# Shaping a nanobody against a Rhodobacterales Asp/Glu/hydantoin racemase

The target is an Asp/Glu/hydantoin racemase from Rhodobacterales, with the sequence: MNQPNQKQVRIGMLTPSSNTVVEPWCFKIVDSFENTSVHFGRVEVLWIDDKEASFSQFYDENMLRGFELLSHVKPTVIGWNGTSASWLGIDQDRILVKEITRRTGYPAVTSTLSIIEALRALKIKKIGLVTPYVNSIQERIINNFSLEKLDCISERHFNLTDNFSFGEVSEDRIESAAEEVVADGAEAVIILCTNLAGAGIAARLEDKTGVPILDSVVLTVWGALRTAGISTSSLEKWSPAISNIL

The starting binder is a nanobody of 125 residues: EVQLVESGGGLVQPGGSLRLSCAASGFTSLFYPMAWFRQAPGKEREGVSGIVVVVGTTYYADSVKGRFTISSDNAKNTVYLQMNSLRPEDTAVYYCAREIGVHLPQLFKSEMGYWGKGTLVTVSS

Predicted structure:
């Protein structure tokens, strides 16, 4: 009796159209995993503010068609590379993952839900936030996380609205903001935007401080791998804390 | 550009029925909660019923369970409230509302971002 000698894991990732961070870092992260590949689609996301036109960039028929196109690679899992549920309500993503599965037949994850799953597995309730957003979006995020019993005790935000510009925030600025949040006593720091380039500094800062530093790109890949039934121990170089979550 | 327009209110006898409609326009999001609130004279506005469009999950205040049914016609972007076995205590202005985002199970406690102008329901002999 012949059995397959190889098992392919294909992760289909829908990504905001002006995001420049997810793809380079996803390729580096996934390189540690045998027989695993990432495949990208894009959906129009250009700016983030508290106006209806900005909110309407998310959760529309164009977004769902993006997931339908990703289904053509017969993925093991489909991911939303966005943190939009953090300001639009966490239940947005709970509905989204069910709808992706209904339309495509594949399991789904999102950046926001993967981050929450990791925090619960680590038994962390007092969080810190580093984001690129303006104050009104940051306030919505803090409130929505509090509804999930995640208490934001410290935060830094860069007051930007142009999504492309989030990817231009230097690693030094991200690291400095995260260090301030650690110093304020956060039990974990979330770099909460997939267009903030935090993957390159997160593990180093976690080693230095003993505090989990959870980058959104790393955590989305982690959520996808878990959903695919793949051990995440090889993520140690990107996030020591989550590499030990079963 | 965003609008919520209620219709279907009126005068009805106790035990009667009415059907309220809320037509929504100017929204592109697929997953949105719509809710009915009501405000009787001299009282605070209270949640009555809600539905998450597309998903179809429904919510009811205890005072209306079994008598009121919420539904949606997604092709017409319209939400309906079927009110049966009406009582004088149901007399109120009924408002259609939509939340910015989705916050379950906090639907009736969340701040609504959009409101209609209301439609009066009077239940009287």

The site is mostly helical and mixes nonpolar target residues, such as F55, L64, I95, L96 and L147, with acidic and polar ones. In the starting design, the binder's first complementarity-determining loop, CDR1, lies between the target's Y59–L64 stretch and the helix bearing I95 and E99. CDR2 touches I95, while CDR3 follows the segment from L88 to I95 and reaches E52, F55, N144 and L147. Numbering is sequential along each chain and follows no antibody scheme.

All structures and effects on binding described here are computed rather than measured. Each trial makes its replacements in the working design, the best one so far, and is compared with it.

## The CDR3 contacts and the neighbouring loops

In the first trial, H103N brings predicted binding down. The binder's H103 rests against target G89 and hydrogen-bonds to N144. Asparagine keeps that bond but trades G89 for L147, and binder V102 gains a backbone hydrogen bond with target D91. These contacts do not readily explain the decline, and the working design stays as it is.

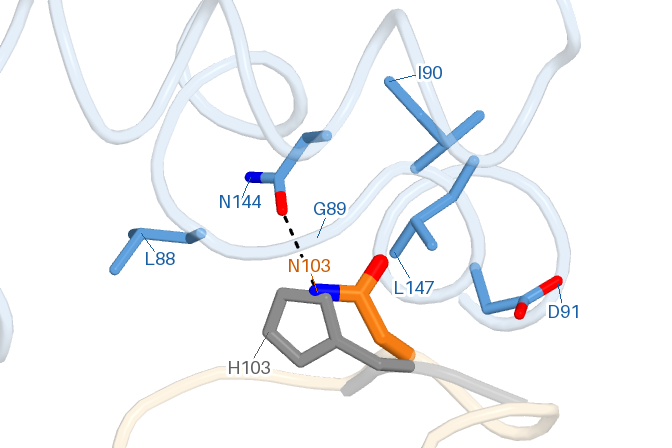
Binder replacement H103N, with the old side chain in gray, the new one in orange and target residues, including G89, N144 and L147, in blue. Only one of the repeated predictions is pictured each time, with dashes for its possible hydrogen bonds; the text goes by what most predictions agree on, which may be fewer bonds.

When L30F and Y114N are put into the binder, modelled affinity falls sharply. Binder L30 shares a backbone hydrogen bond with target Y59 and lies against D60, E61 and L64, while binder Y114 hydrogen-bonds to target E52. The variant cannot be placed reliably, so its contacts are unknown. Phenylalanine may crowd CDR1 and asparagine may be too short to reach E52, but the two effects cannot be separated.

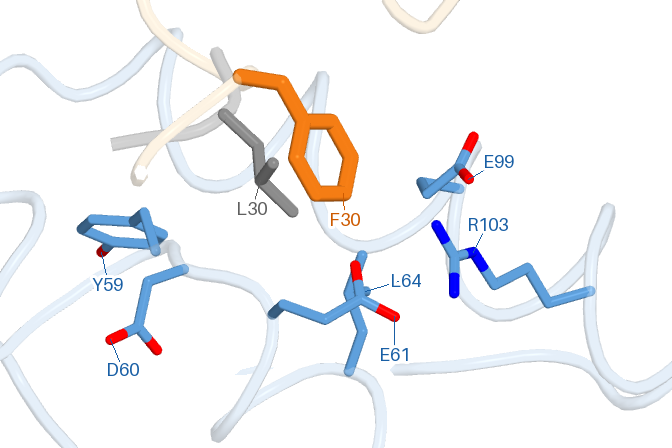
Binder replacement L30F with target Y59, D60, E61, L64, E99 and R103.

Predicted affinity for the V102R variant goes far down. Binder V102 sits against target D91, Q92 and I95, with its main chain hydrogen-bonded to that of L88. No dependable complex emerges with arginine. Although the nearby acid might seem to invite a positive charge, such a close approach of backbones probably leaves little room for a long side chain.

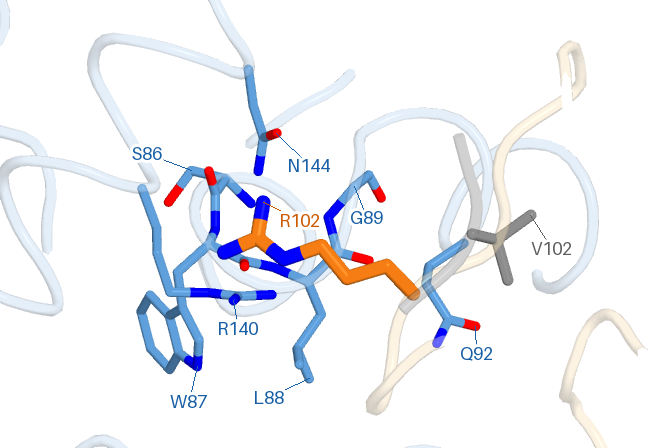
The V102R variant laid onto the earlier design's pose, with target residues including W87, L88, Q92 and R140.

L104D with Y114F is expected to impair binding severely. Binder L104 leans on target D91 and hydrogen-bonds to it through the backbone, and the variant's position on the target is uncertain. Aspartate would put one negative charge beside another, while phenylalanine lacks the hydroxyl with which Y114 can bond to target E52. Either could account for the loss.

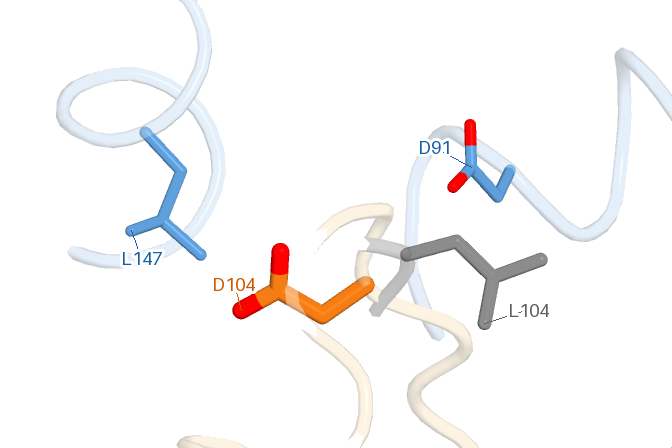
Binder replacement L104D with target D91 and L147.

Here V52I keeps computed binding about steady. In the binder's CDR2, valine and isoleucine alike only graze target I95, so the added carbon appears to find nothing useful to cover. The working design retains valine.

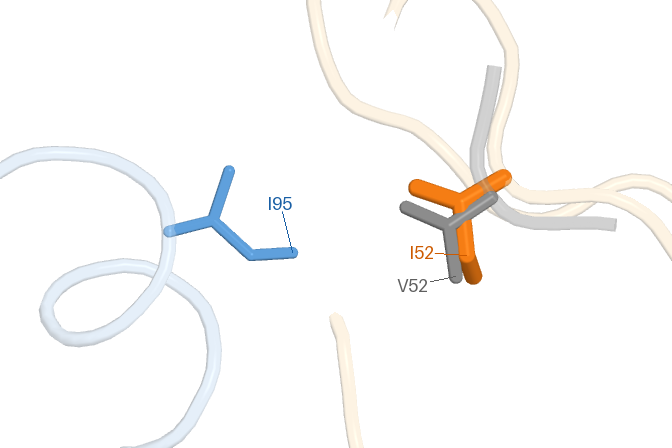
Binder replacement V52I with target I95.

## CDR1 and CDR3 across the central helix

With L30F and I100V, predicted binding drops steeply. Originally binder L30 lies along the target's Y59–L64 stretch and binder I100 makes a nonpolar contact with target F55, but the variant yields no trustworthy arrangement. Both poorly faring pairs that contain L30F cast suspicion on the aromatic ring, although it is not tested alone and shortening I100 could also matter.

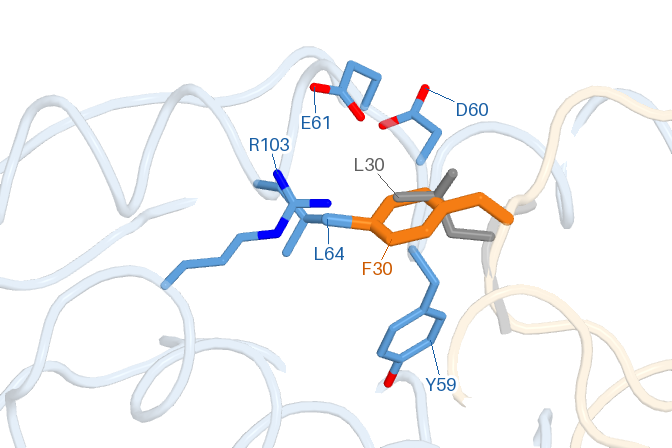
Binder replacement L30F with target Y59, D60, E61, L64 and R103.

When S29F and P105V enter the binder, predicted affinity rises, and both join the working design. Neither adds an evident contact of its own. Binder S29 skims target F58 and Y59 whereas F29 has no consistent partner, and proline and valine at 105 both merely brush target D91.

The changes appear in neighbouring residues. Binder L30 gives up its backbone bond with target Y59 and its packing against D60 and E61. Binder T28 now meets D60 and hydrogen-bonds to the backbone of E61, and binder F31 also reaches D60. This suggests that CDR1 settles into a more favorable position, though neither replacement can take the credit alone.

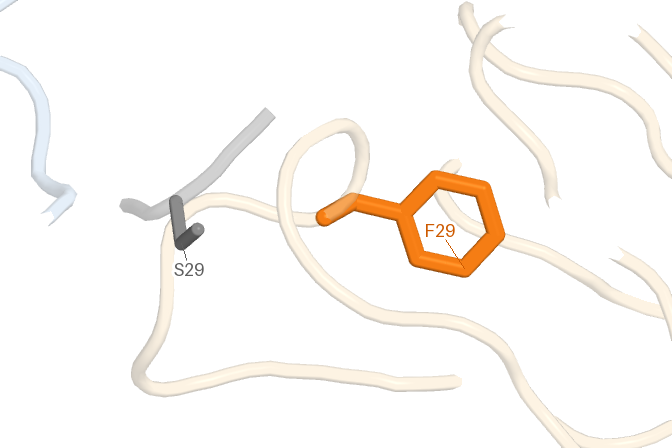
Binder replacement S29F, with the old binder laid onto the new pose and no target residue near enough to draw.

Predicted affinity for the L30E variant falls a long way. In the working design, binder L30 now rests against target E99. The glutamate variant has no reliably modelled position, and repulsion between the two carboxylates is a plausible cause. Leucine stays.

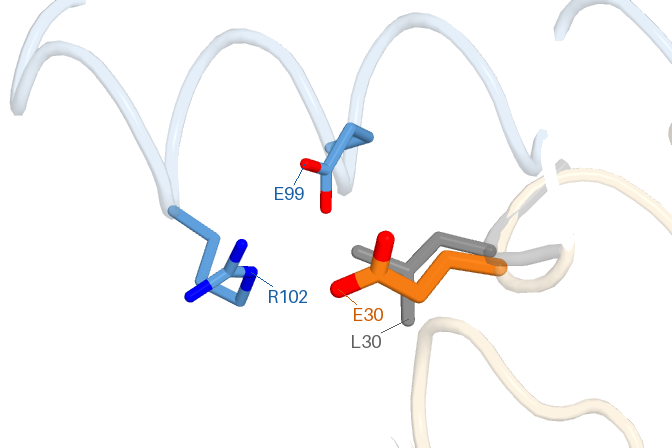
The L30E variant laid onto the earlier design's pose, with target E99 and R102.

V102A with H103N is predicted to improve binding, and the pair is carried forward. Alanine loses valine's contact with target I95 but stays against D91 and Q92. Its main-chain hydrogen bonding extends from target L88 to the backbones of D91 and Q92, and also to the Q92 side chain. Binder N103 keeps histidine's contacts with target G89 and N144, adds a hydrogen bond to the I90 backbone and touches L147, as binder V105 now does.

A smaller side chain at 102 may let CDR3 sit closer, where backbone groups can pair. Since H103N alone is unfavorable in the starting design, the result also shows that a replacement rejected once can be part of a better combination.

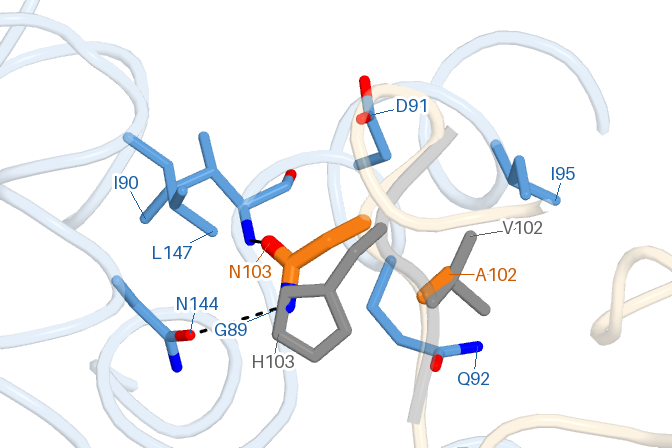
Binder replacements V102A and H103N with target G89, I90, D91, Q92, I95, N144 and L147.

Here F31W and I100K greatly lower modelled binding. Binder F31 nestles among target Y59, D60, L64, L96 and E99, with its backbone bonded to Q92, and binder I100 covers target F55. No credible placement is found for the variant. Tryptophan may be too large for the space around F31, or lysine may bring a charge to a nonpolar contact.

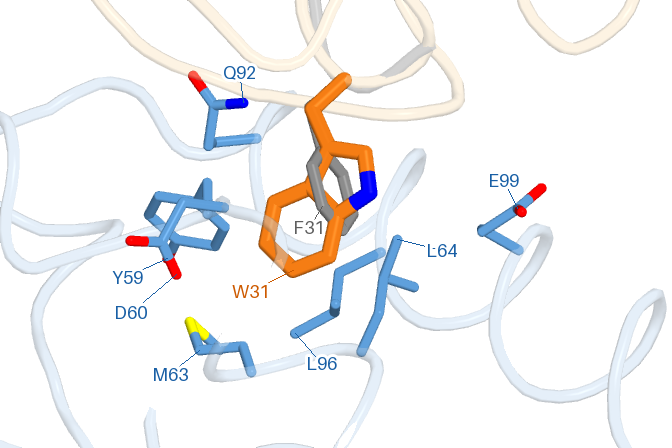
F31W in the variant laid onto the earlier design's pose, with target residues including Y59, L64, Q92 and L96.

With T28N and F31T, expected binding goes down markedly. Binder T28 lies against target D60 and E61 and bonds to the E61 backbone, close to the broad contact made by binder F31. The variant's geometry is too uncertain to read. Threonine probably cannot fill the space of a phenyl ring, although asparagine at 28 may share the responsibility.

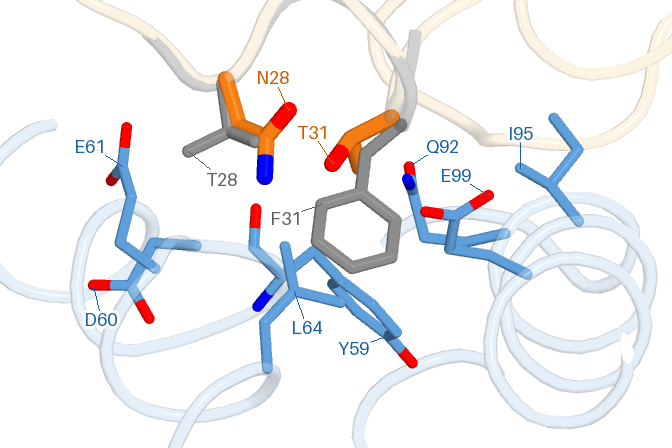
F31T and T28N in the variant laid onto the earlier design's pose, with target residues including D60, E61, L64 and I95.

When P33S is put into the binder, computed affinity falls heavily. Binder P33 presses against target I95, whereas serine holds no lasting contact. The binder also loses the contacts of T28 with target D60 and V54 with target E99, along with the bond from the F31 backbone to target Q92. New packing of F31 on target I95 and a salt bridge from binder E111 to target R140 do not compensate. Proline probably supplies both a nonpolar surface and a restraint on the shape of CDR1.

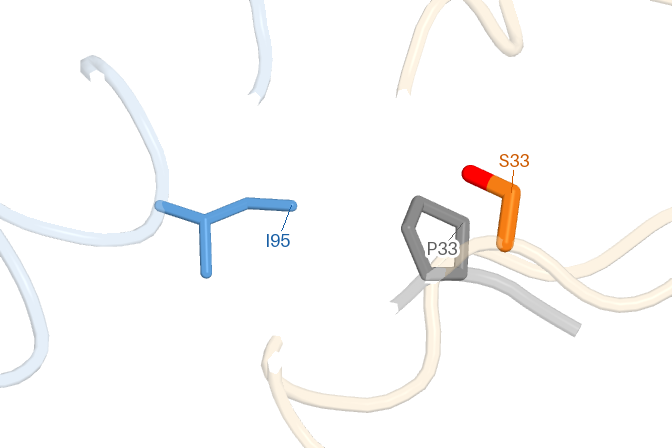
Binder replacement P33S with target I95.

## The target's L88–Q92 segment and the rim at E99

Predicted affinity for the G101R variant goes sharply down. Binder G101 makes only slight contact with target L88 and Q92, and the arginine variant finds no well-defined position. Light contact need not mean free space: a large side chain could obstruct the approach of CDR3, or the loop may need a conformation that glycine adopts easily.

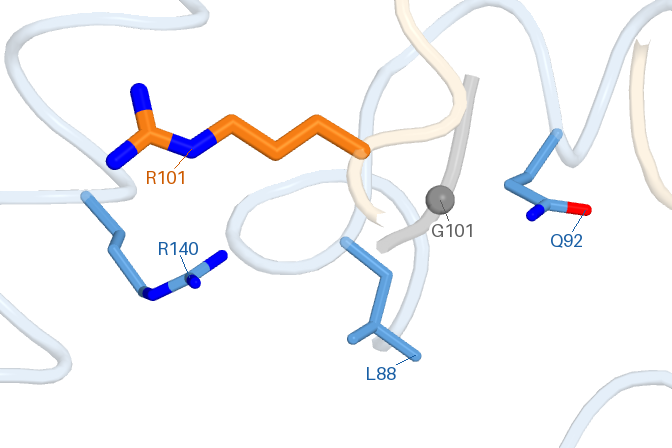
Binder replacement G101R with target L88, Q92 and R140.

L30I is expected to improve binding, and it enters the working design. By this stage binder L30 only grazes target I95, E99, R102 and R103. Isoleucine packs against E99, and binder V54 gains a contact with target K98. Branching nearer the backbone may fit the nonpolar part of the glutamate side chain better without adding bulk or charge.

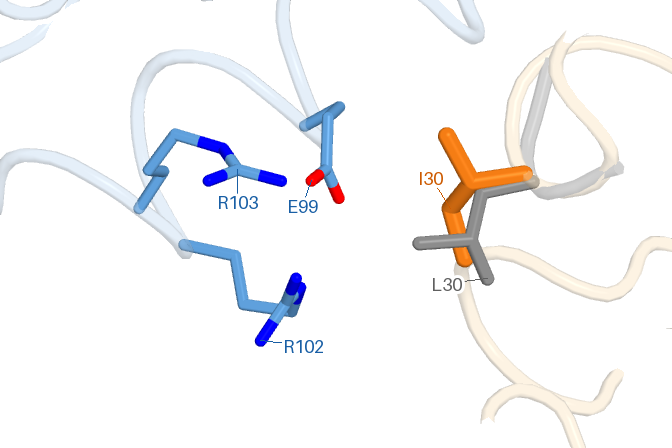
Binder replacement L30I with target E99, R102 and R103.

Here A102V lowers predicted binding, so alanine stays. Valine preserves the main-chain pairing with target L88, D91 and Q92, but the backbone bond to the Q92 side chain disappears, as does the contact of binder V54 with target K98. This reversal isolates position 102 and supports a benefit from alanine in this background, probably through a closer fit.

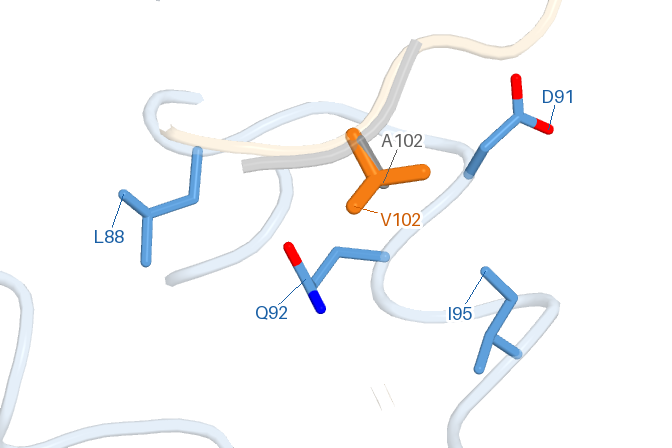
Binder replacement A102V with target L88, D91, Q92 and I95.

With G101P, modelled binding declines steeply. Glycine again lies lightly against target L88 and Q92, and the variant cannot be positioned with any certainty. Proline restricts the backbone and removes its amide hydrogen. Together with G101R, this suggests that the position needs glycine's small size, its conformational freedom or both.

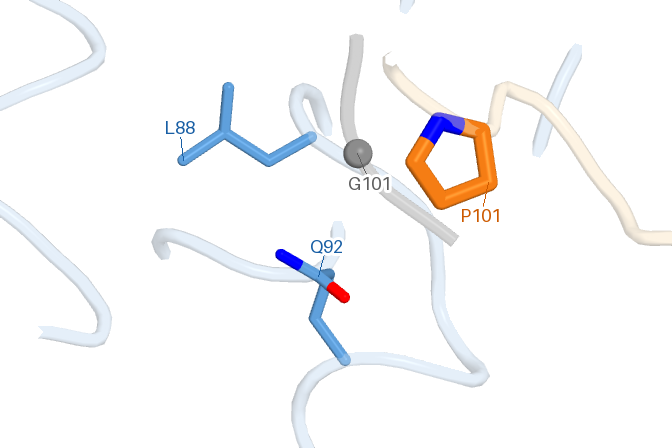
Binder replacement G101P with target L88 and Q92.

## The interface as a whole

The best design carries S29F, L30I, V102A, H103N and P105V. Its interface is modelled with confidence, and it is predicted to bind far better than the starting design.

Its sequence is: EVQLVESGGGLVQPGGSLRLSCAASGFTFIFYPMAWFRQAPGKEREGVSGIVVVVGTTYYADSVKGRFTISSDNAKNTVYLQMNSLRPEDTAVYYCAREIGANLVQLFKSEMGYWGKGTLVTVSS

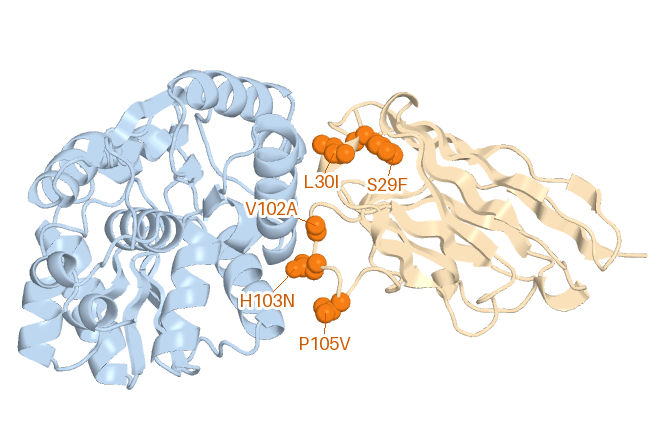
The whole final complex, with the target in pale blue, the binder in pale orange and the side chains that differ from the start as orange spheres.

The predictions favor a binder whose CDR3 backbone lies close against target L88, D91 and Q92. That means glycine at binder position 101 and a small side chain, alanine, at 102. Alongside that alanine, binder N103 offers hydrogen bonds to target I90 and N144, while binder L104 meets target D91 and V105 and Q106 cover target L147. Nonpolar I100 on target F55 and Y114 near target E52 are worth retaining, although they, like L104, are changed only in pairs.

In CDR1, the predictions favor isoleucine at 30 against target E99 and proline at 33 against target I95, with the valines of CDR2 covering the same helix. Paired trials also support keeping binder T28 beside target D60 and E61, keeping the ring of binder F31 against target L64 and L96, and adopting F29 with V105. They argue against an acid at binder position 30, serine at 33, arginine at 101 or 102, and proline at 101. Less certainly, they discourage larger rings at 30 and 31 and charges at 100 and 104. Despite its many acidic residues, this site is predicted to reward close nonpolar fit and backbone hydrogen bonding, and none of the variants with an added charge improves on the working design.